# Fitting a nanobody to a strand edge and a helical patch

The target is a DUF3846 domain-containing protein from Burkholderia, possibly one domain of the full protein. Its site poses a mixed chemical problem: an exposed strand offers backbone hydrogen bonds, neighboring helices present hydrocarbon, and charged residues border both. A binder has to cover the nonpolar surface while finding partners for the polar groups that lose their water. All structures and binding effects described here are computed, not measured.

Target sequence: MVEVVRVNAQRETLALEGLTEFEILRALQNAVGGYIQVLRLRDGSIMVANEDGDIRNLPYNALASGLAGDQIVGDVVVMSDAEMRKYMGD

Starting nanobody (VHH): QVQLVEYGGGSVQAGGYLRLSCVASGSNYIFPYYGWYRQAPGKERELVASIGLFGSTNYADSVKGRFTISRDNAKNTVYLQMNSLKPEDTAVYYCAARKGERSPYRYWGQGTQVTVSS

Predicted complex (target, then binder):
Amino acid sequence: MVEVVRVNAQRETLALEGLTEFEILRALQNAVGGYIQVLRLRDGSIMVANEDGDIRNLPYNALASGLAGDQIVGDVVVMSDAEMRKYMGD
Amino acid sequence: QVQLVEYGGGSVQAGGYLRLSCVASGSNYIFPYYGWYRQAPGKERELVASIGLFGSTNYADSVKGRFTISRDNAKNTVYLQMNSLKPEDTAVYYCAARKGERSPYRYWGQGTQVTVSS
């Protein structure tokens, strides 16, 4: 399940089924509030975050930081490796 | 600190093949874009091939059908398979990466020499 993990600890499903590559990219960008960067987590899953989060002083995301084992700021998208392959090409 | 290191360069006769690899270290990031560039003596550096986050590829016309770019995100590695090599492919080949979608190619390897002799 592809989820948006918000700084306020809410989790929301992000629906990507049936979208084109451009629509998926825009959905990811909208979810994180800007251009994206991608991190691989220790469990092999993927976190999509704002590429400028530190520069823009986005707020600390406690849930996302726990998932990453590192300091994460802003709203993020989390998906499995299988979901990355399905929606993001490989 | 992110570092890109190219491997696989060398000398080969025309019609031969080489496989270049570029290993990114110092980051857990999956770079959204990688590119292979080359520069021959007396020429401007040119894009040879690029690969995006979604696996889409782009090639210079001079290498289409002979070169294949690929990536392995688990190993933070990008590859360039070079088949049917020609003397005009002789150049220093550079790996480059962008951390973000809007960023210029800010990360560059040191380059690896490819020499194709007749």

Numbering runs sequentially along each chain, without an antibody scheme. In the starting model, the nanobody's CDR1 residues N28 and I30 pair with the target backbone at R40 and V38. In CDR2, L53 and F54 lie against the target's nonpolar patch around M88, while E101 and R102 of CDR3 meet target Y35. Every substitution is in the nanobody, and each design is compared with the best so far, called the working design.

## 1. Y29K/F54R/E101R

Honestly, the Y29K/F54R/E101R mutant looks like a step backward in predicted binding. It finds no reliable pose. The original F54 covers target E21, I24, L25, Y87 and M88, a mostly nonpolar surface that probably suits arginine poorly. Nanobody Y29 and E101 also touch the target, so the cause may be shared.

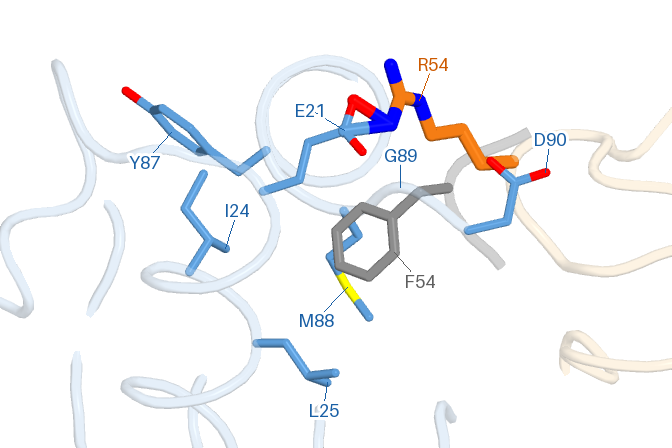
F54R near target I24, L25 and M88, with the old side chain gray, the new one orange and target residues blue. In every panel, a dashed line is a polar contact in that particular model; a bond that most other predictions lack is treated as absent in the text.

## 2. F54Y/G100A/S103N

Taken as a set, F54Y/G100A/S103N is predicted to disfavor binding. Its placement is again uncertain. Tyrosine brings a hydroxyl to the nonpolar patch, while the CDR3 substitutions enlarge residues that previously just graze target I36 or E51. Either could interfere.

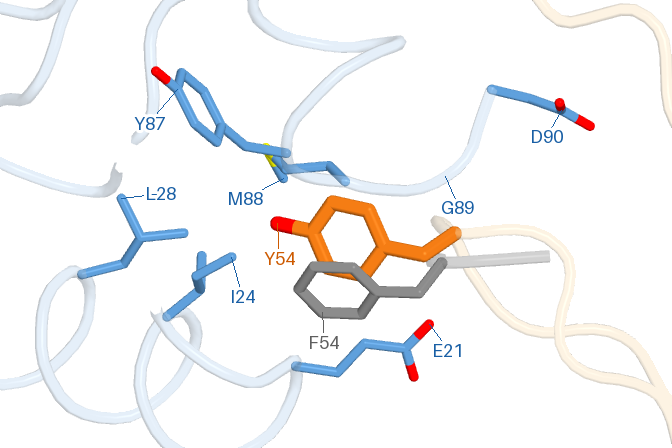
F54Y, overlaid on the earlier design's pose, near target I24, Y87 and M88.

## 3. Y29F/F54L/Y105F

With Y29F/F54L/Y105F, the predicted affinity falls. The chemistry is mild: two hydroxyls disappear, one from a residue with no lasting target contact, and position 54 stays hydrophobic. No dependable pose emerges to explain the result.

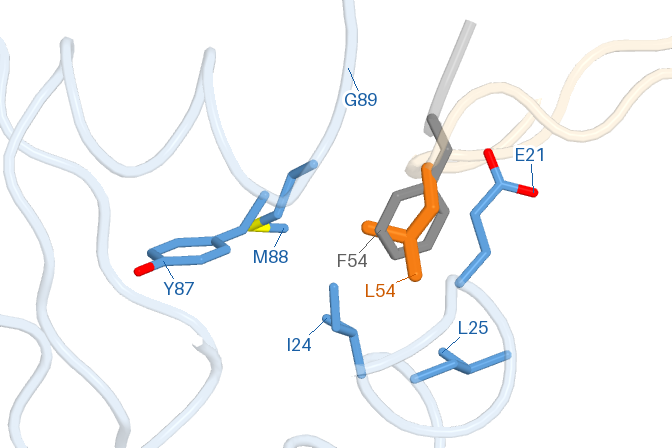
F54L beside target I24, L25 and M88.

## 4. F54V/E101L/R102Y

What is modeled here is F54V/E101L/R102Y, and it appears to impair binding. The model cannot place this variant with confidence. Valine has less reach than phenylalanine, and leucine cannot form side-chain hydrogen bonds in a spot where E101 bonds to target Q29 and the I36 backbone. Both are plausible costs.

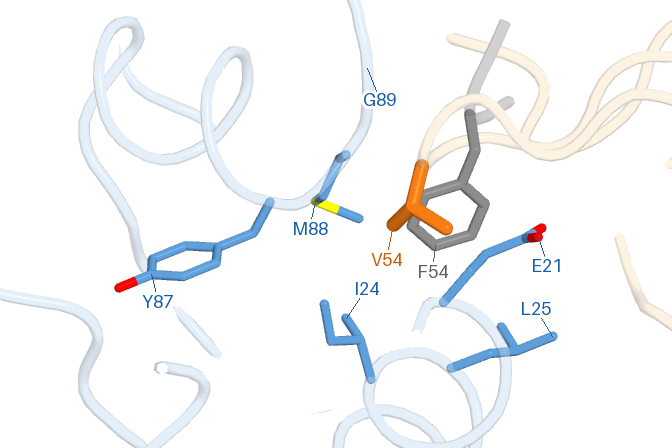
F54V beside target I24, L25 and M88.

## 5. F31P

The way I see it, F31P is a predicted gain for binding. Neither residue holds a steady target contact, so proline may act by restricting the CDR1 backbone next to I30. Elsewhere, the backbone of nanobody R102 gains a hydrogen bond to target E51, although E101 leaves target L25 and approaches the like-charged E51. This becomes the working design.

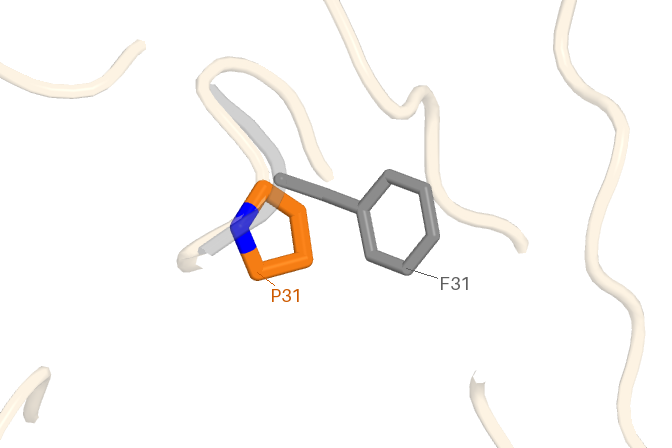
F31P, with no target residue near enough to be drawn.

## 6. Y29V/F54L/S103T

If we introduce Y29V/F54L/S103T, we see looser predicted binding. V29 keeps target L39 but loses Q37, L54 gives up target I24 and Y87, and T103 no longer brushes target E51. A new salt bridge from nanobody R102 to E51 apparently cannot offset the thinner packing.

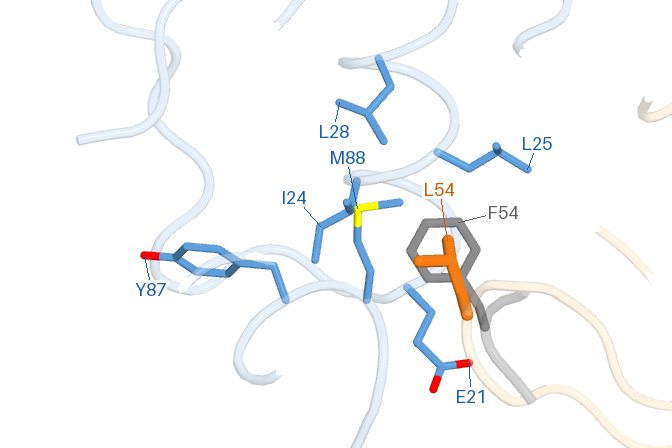
F54L among target E21, I24, L25, Y87 and M88.

## 7. Y29F/P32A/R98A

Honestly, the Y29F/P32A/R98A mutant looks like a large improvement in predicted binding. The contacts explain little. Where Y29 rests on target Q37 and L39, F29 only skims V38, L39 and R40, and positions 32 and 98 have no steady contact before or after. Nanobody E101 does lose its close approach to target E51, so subtle loop rearrangement may contribute. All three substitutions join the working design.

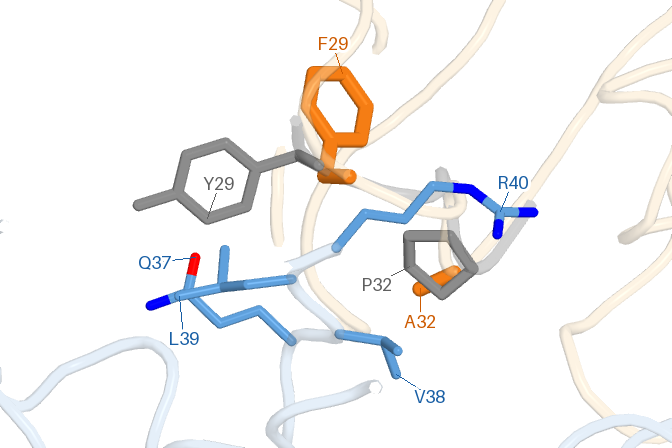
Y29F and P32A, with target Q37, V38, L39 and R40.

## 8. F29Y/R102G/R106L

Taken together, F29Y/R102G/R106L is predicted to disfavor binding. Tyrosine recovers its packing on target Q37 and L39, but nanobody I30 loses target R40. G102 keeps the backbone hydrogen bond to target E51 while having no side chain to lay on Y35, and L106 stays off the interface. The lost packing, or glycine's flexibility, may be responsible.

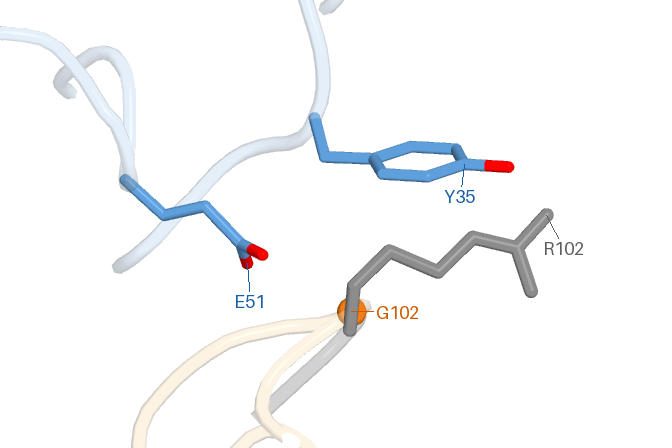
R102G beside target Y35 and E51.

## 9. I30W/L53F/R102V

With I30W/L53F/R102V, the predicted affinity falls sharply. No trustworthy pose remains. In the working design, I30 pairs its backbone with target V38 and fits its side chain against V38, R40 and M84. Tryptophan may be too bulky there, especially with position 53 enlarged too, though R102V could also contribute.

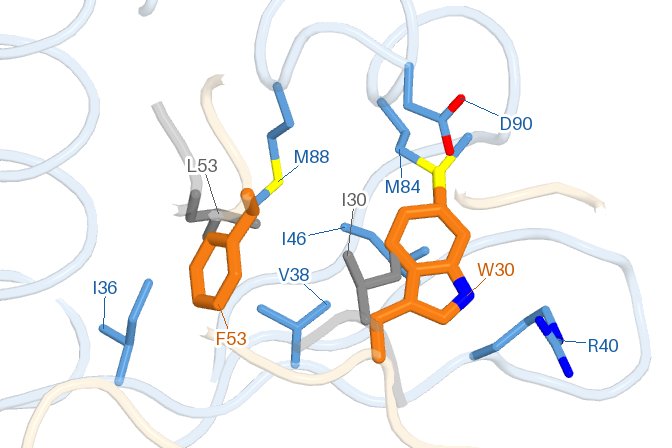
I30W and L53F near target V38, R40, M84 and M88.

## 10. L53I/F54L/R106D

What is modeled in this case is L53I/F54L/R106D, and it appears to leave binding essentially unaffected. I53 adds target V38 to its M88 contact, while L54 loses target L28 but retains E21, I24, L25 and M88. The charge reversal at 106 lies outside the interface. The patch seems to accept rearranged hydrocarbon, and the working design stays as it is.

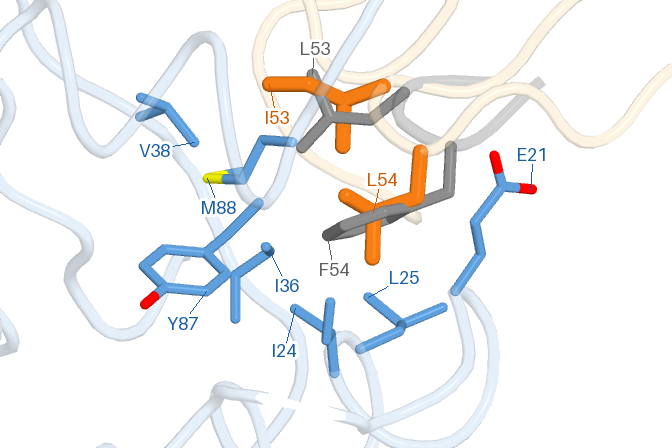
F54L and L53I against target I24, L25, V38 and M88.

## 11. K99P/E101S/R102G

As I read it, K99P/E101S/R102G is a predicted loss for binding. S101 preserves the hydrogen bonds to target Q29, I36 and E51, but packing on Y35 and I36 disappears as positions 101 and 102 shrink. P99 drops a faint contact with target L39, and framework N73 loses its bond to target R40. Despite some new contacts elsewhere, this suggests that the carbon portions of long polar side chains matter too.

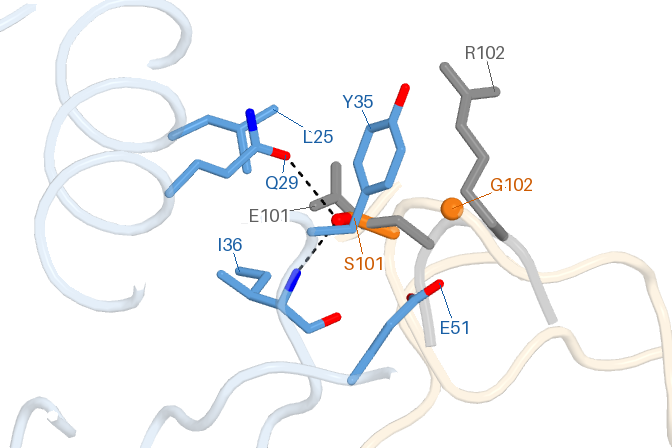
E101S and R102G near target Q29, Y35, I36 and E51.

## 12. L53V/F54E/K99R

If we introduce L53V/F54E/K99R, the prediction is looser binding. V53 reaches target V38 and M88, and R99 gains a hydrogen bond to target Q37. However, E54 keeps only target E21 and L25, losing I24, L28 and M88. A carboxylate is costly to strip of water and would be repelled by E21, making it the likeliest problem.

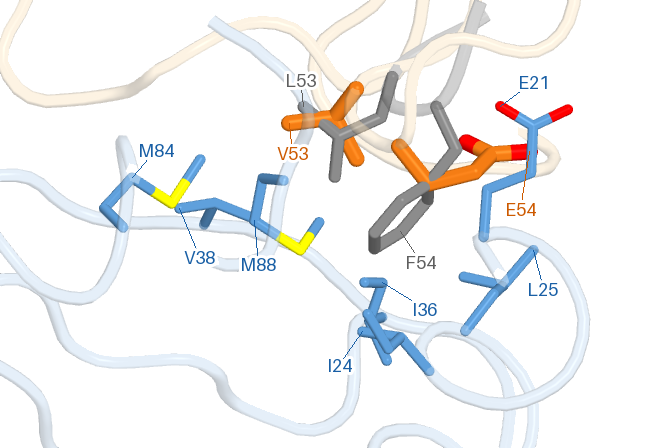
F54E and L53V near target E21, L25, V38 and M88.

## 13. F54L

Honestly, the F54L mutant looks like a wash in predicted binding. Leucine retains target E21, I24, L25 and M88 and loses L28, while neighboring L53 picks up target V38. This single substitution indicates that position 54 does not need an aromatic ring in this background. The working design keeps F54.

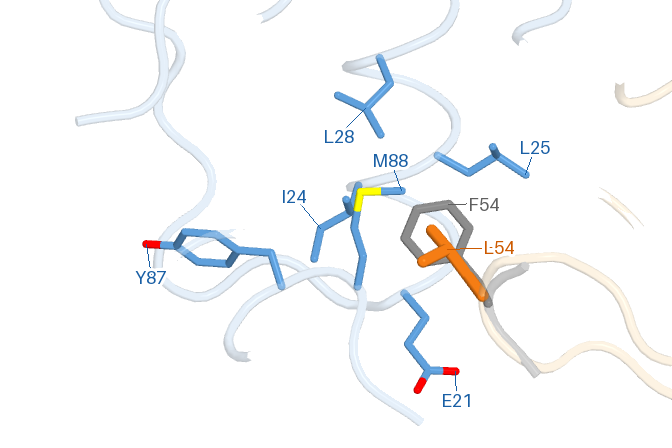
F54L among target E21, I24, L25, L28 and M88.

## 14. N28L/I30T/F54H

Taken as a group, N28L/I30T/F54H is predicted to disfavor binding strongly. The variant has no credible pose. Threonine and histidine make two hydrophobic contact positions more polar, and both residues that pair with the target strand at V38 and R40 change at once. These possible costs cannot be separated.

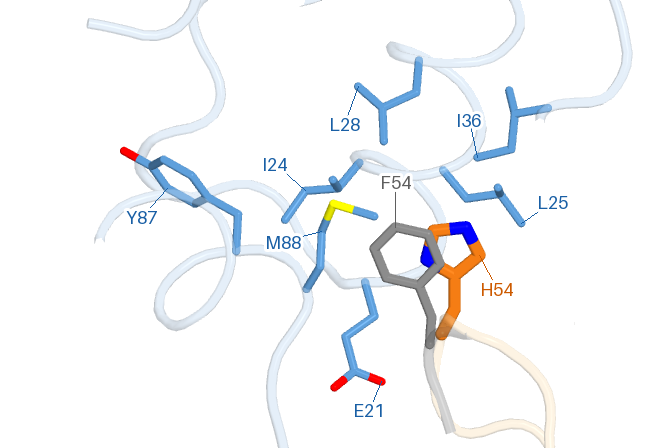
F54H, overlaid on the earlier design's pose, near target I24, L25 and M88.

## 15. L53F/F54Y/K99R

With L53F/F54Y/K99R, the computed affinity falls. F53 extends from target M88 to I36 and V38, and R99 hydrogen-bonds to target Q37, yet Y54 loses target I24 and L28. Two adjacent rings, one bearing a hydroxyl, may fit the patch less well even though new contacts form.

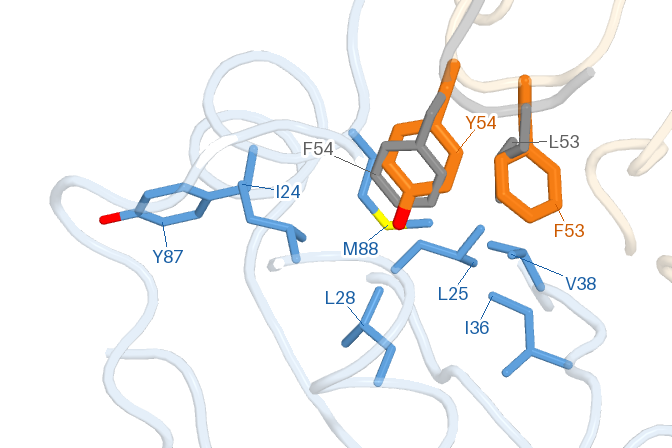
F54Y and L53F near target I24, L28, I36, V38 and M88.

## 16. F29L/F54L/R102I

Here the model is of F29L/F54L/R102I, and the combination appears to impair binding. L29 touches the target strand only lightly, L54 loses target I24 and L28, and I102 retains target Y35 and E51. Nanobody N28 and L53 even gain contacts. Since F54L alone is neutral, the other substitutions, or their interplay with it, probably account for the decline.

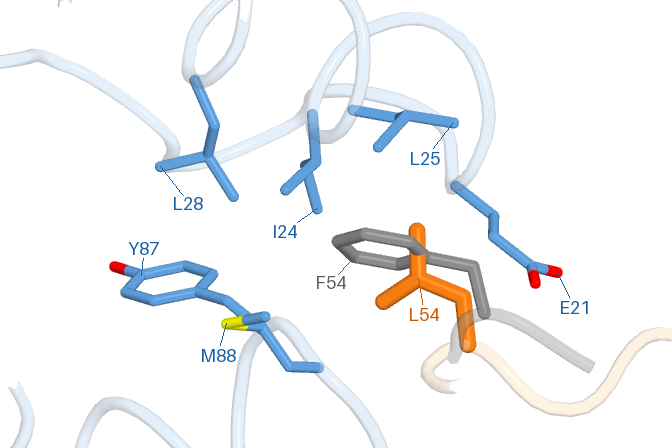
F54L beside target I24, L25, L28 and M88.

## 17. N58D

The way I see it, N58D is a non-event for predicted binding. This CDR2 position has no persistent target contact as either amide or acid, so the added charge probably just faces water. The substitution is not kept.

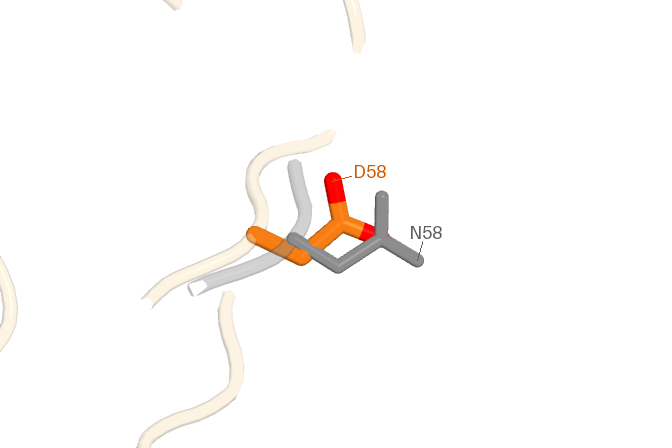
N58D, with no target residue within drawing range.

## 18. G52A/L53I/F54L

If we introduce G52A/L53I/F54L, we see tighter predicted binding. I53 adds target V38 to M88, and L54 sits on target I24, L25 and M88, clear of E21 and L28. A52 has no steady target contact but may stiffen CDR2. The neutral result of design 10 points toward a role for G52A, although it is never tested alone. All three enter the working design.

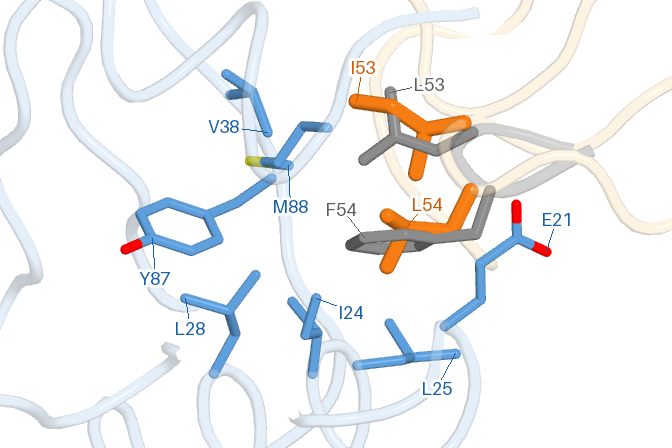
F54L and L53I against target I24, L25, V38 and M88.

## 19. I53Y/L54F/E101Y

Honestly, the I53Y/L54F/E101Y mutant looks like a long step backward in predicted binding. Y53 adds target I36 and F54 regains target E21, but nanobody F29 loses target L39. Y101 keeps target Y35 and the backbone bond to E51 while losing the hydrogen bonds to Q29 and I36. That broken network is the most plausible cause, though crowding in CDR2 may add to it.

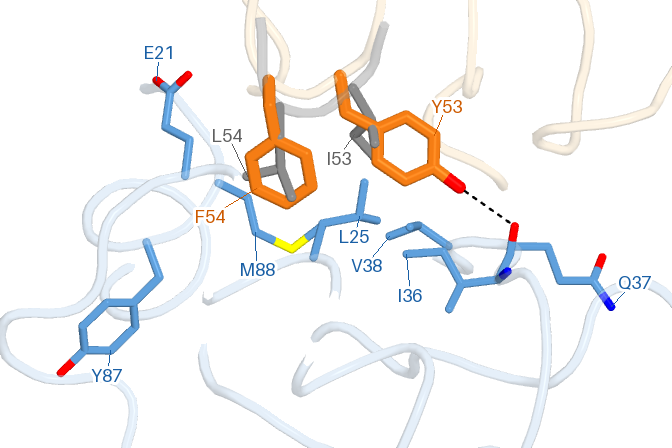
L54F and I53Y near target E21, L25, I36, V38 and M88.

## What the target asks of a binder

Design 18 is the best overall, with far better predicted binding than the start and a confidently modeled interface. It carries Y29F, F31P, P32A, G52A, L53I, F54L and R98A.

Final sequence: QVQLVEYGGGSVQAGGYLRLSCVASGSNFIPAYYGWYRQAPGKERELVASIAILGSTNYADSVKGRFTISRDNAKNTVYLQMNSLKPEDTAVYYCAAAKGERSPYRYWGQGTQVTVSS

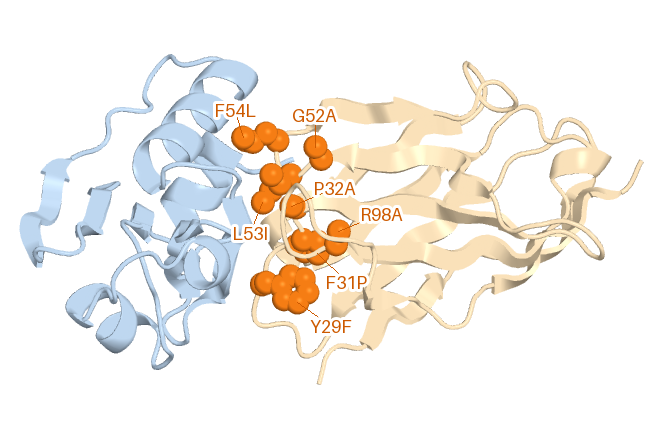
The final complex, with the target pale blue, the nanobody pale orange and side chains that differ from the start as orange spheres.

The predictions favor a CDR1 that pairs with the target strand: N28 with R40, and I30 with V38. Position 30 seems to need a medium-sized hydrophobic side chain against target V38, R40 and M84, with F29 resting nearby on target L39. Framework N73 and N76 add hydrogen bonds to target R40.

On the patch formed by target I24, L25, V38 and M88, the models favor hydrocarbon, with isoleucine at nanobody position 53 and leucine or phenylalanine at 54. In CDR3 they favor E101, which combines packing with hydrogen bonds to target Q29 and I36, and R102, which lies on target Y35 and bonds to E51 through its backbone. Every improving design also alters residues without steady target contact, suggesting that loop shape matters.

The predictions argue against charged or polar groups at 54, rings at 53, bulky or polar replacements at 30, and giving up the packing or hydrogen bonds of 101 and 102. Most of that evidence comes from combined substitutions, so it is less certain for any single position.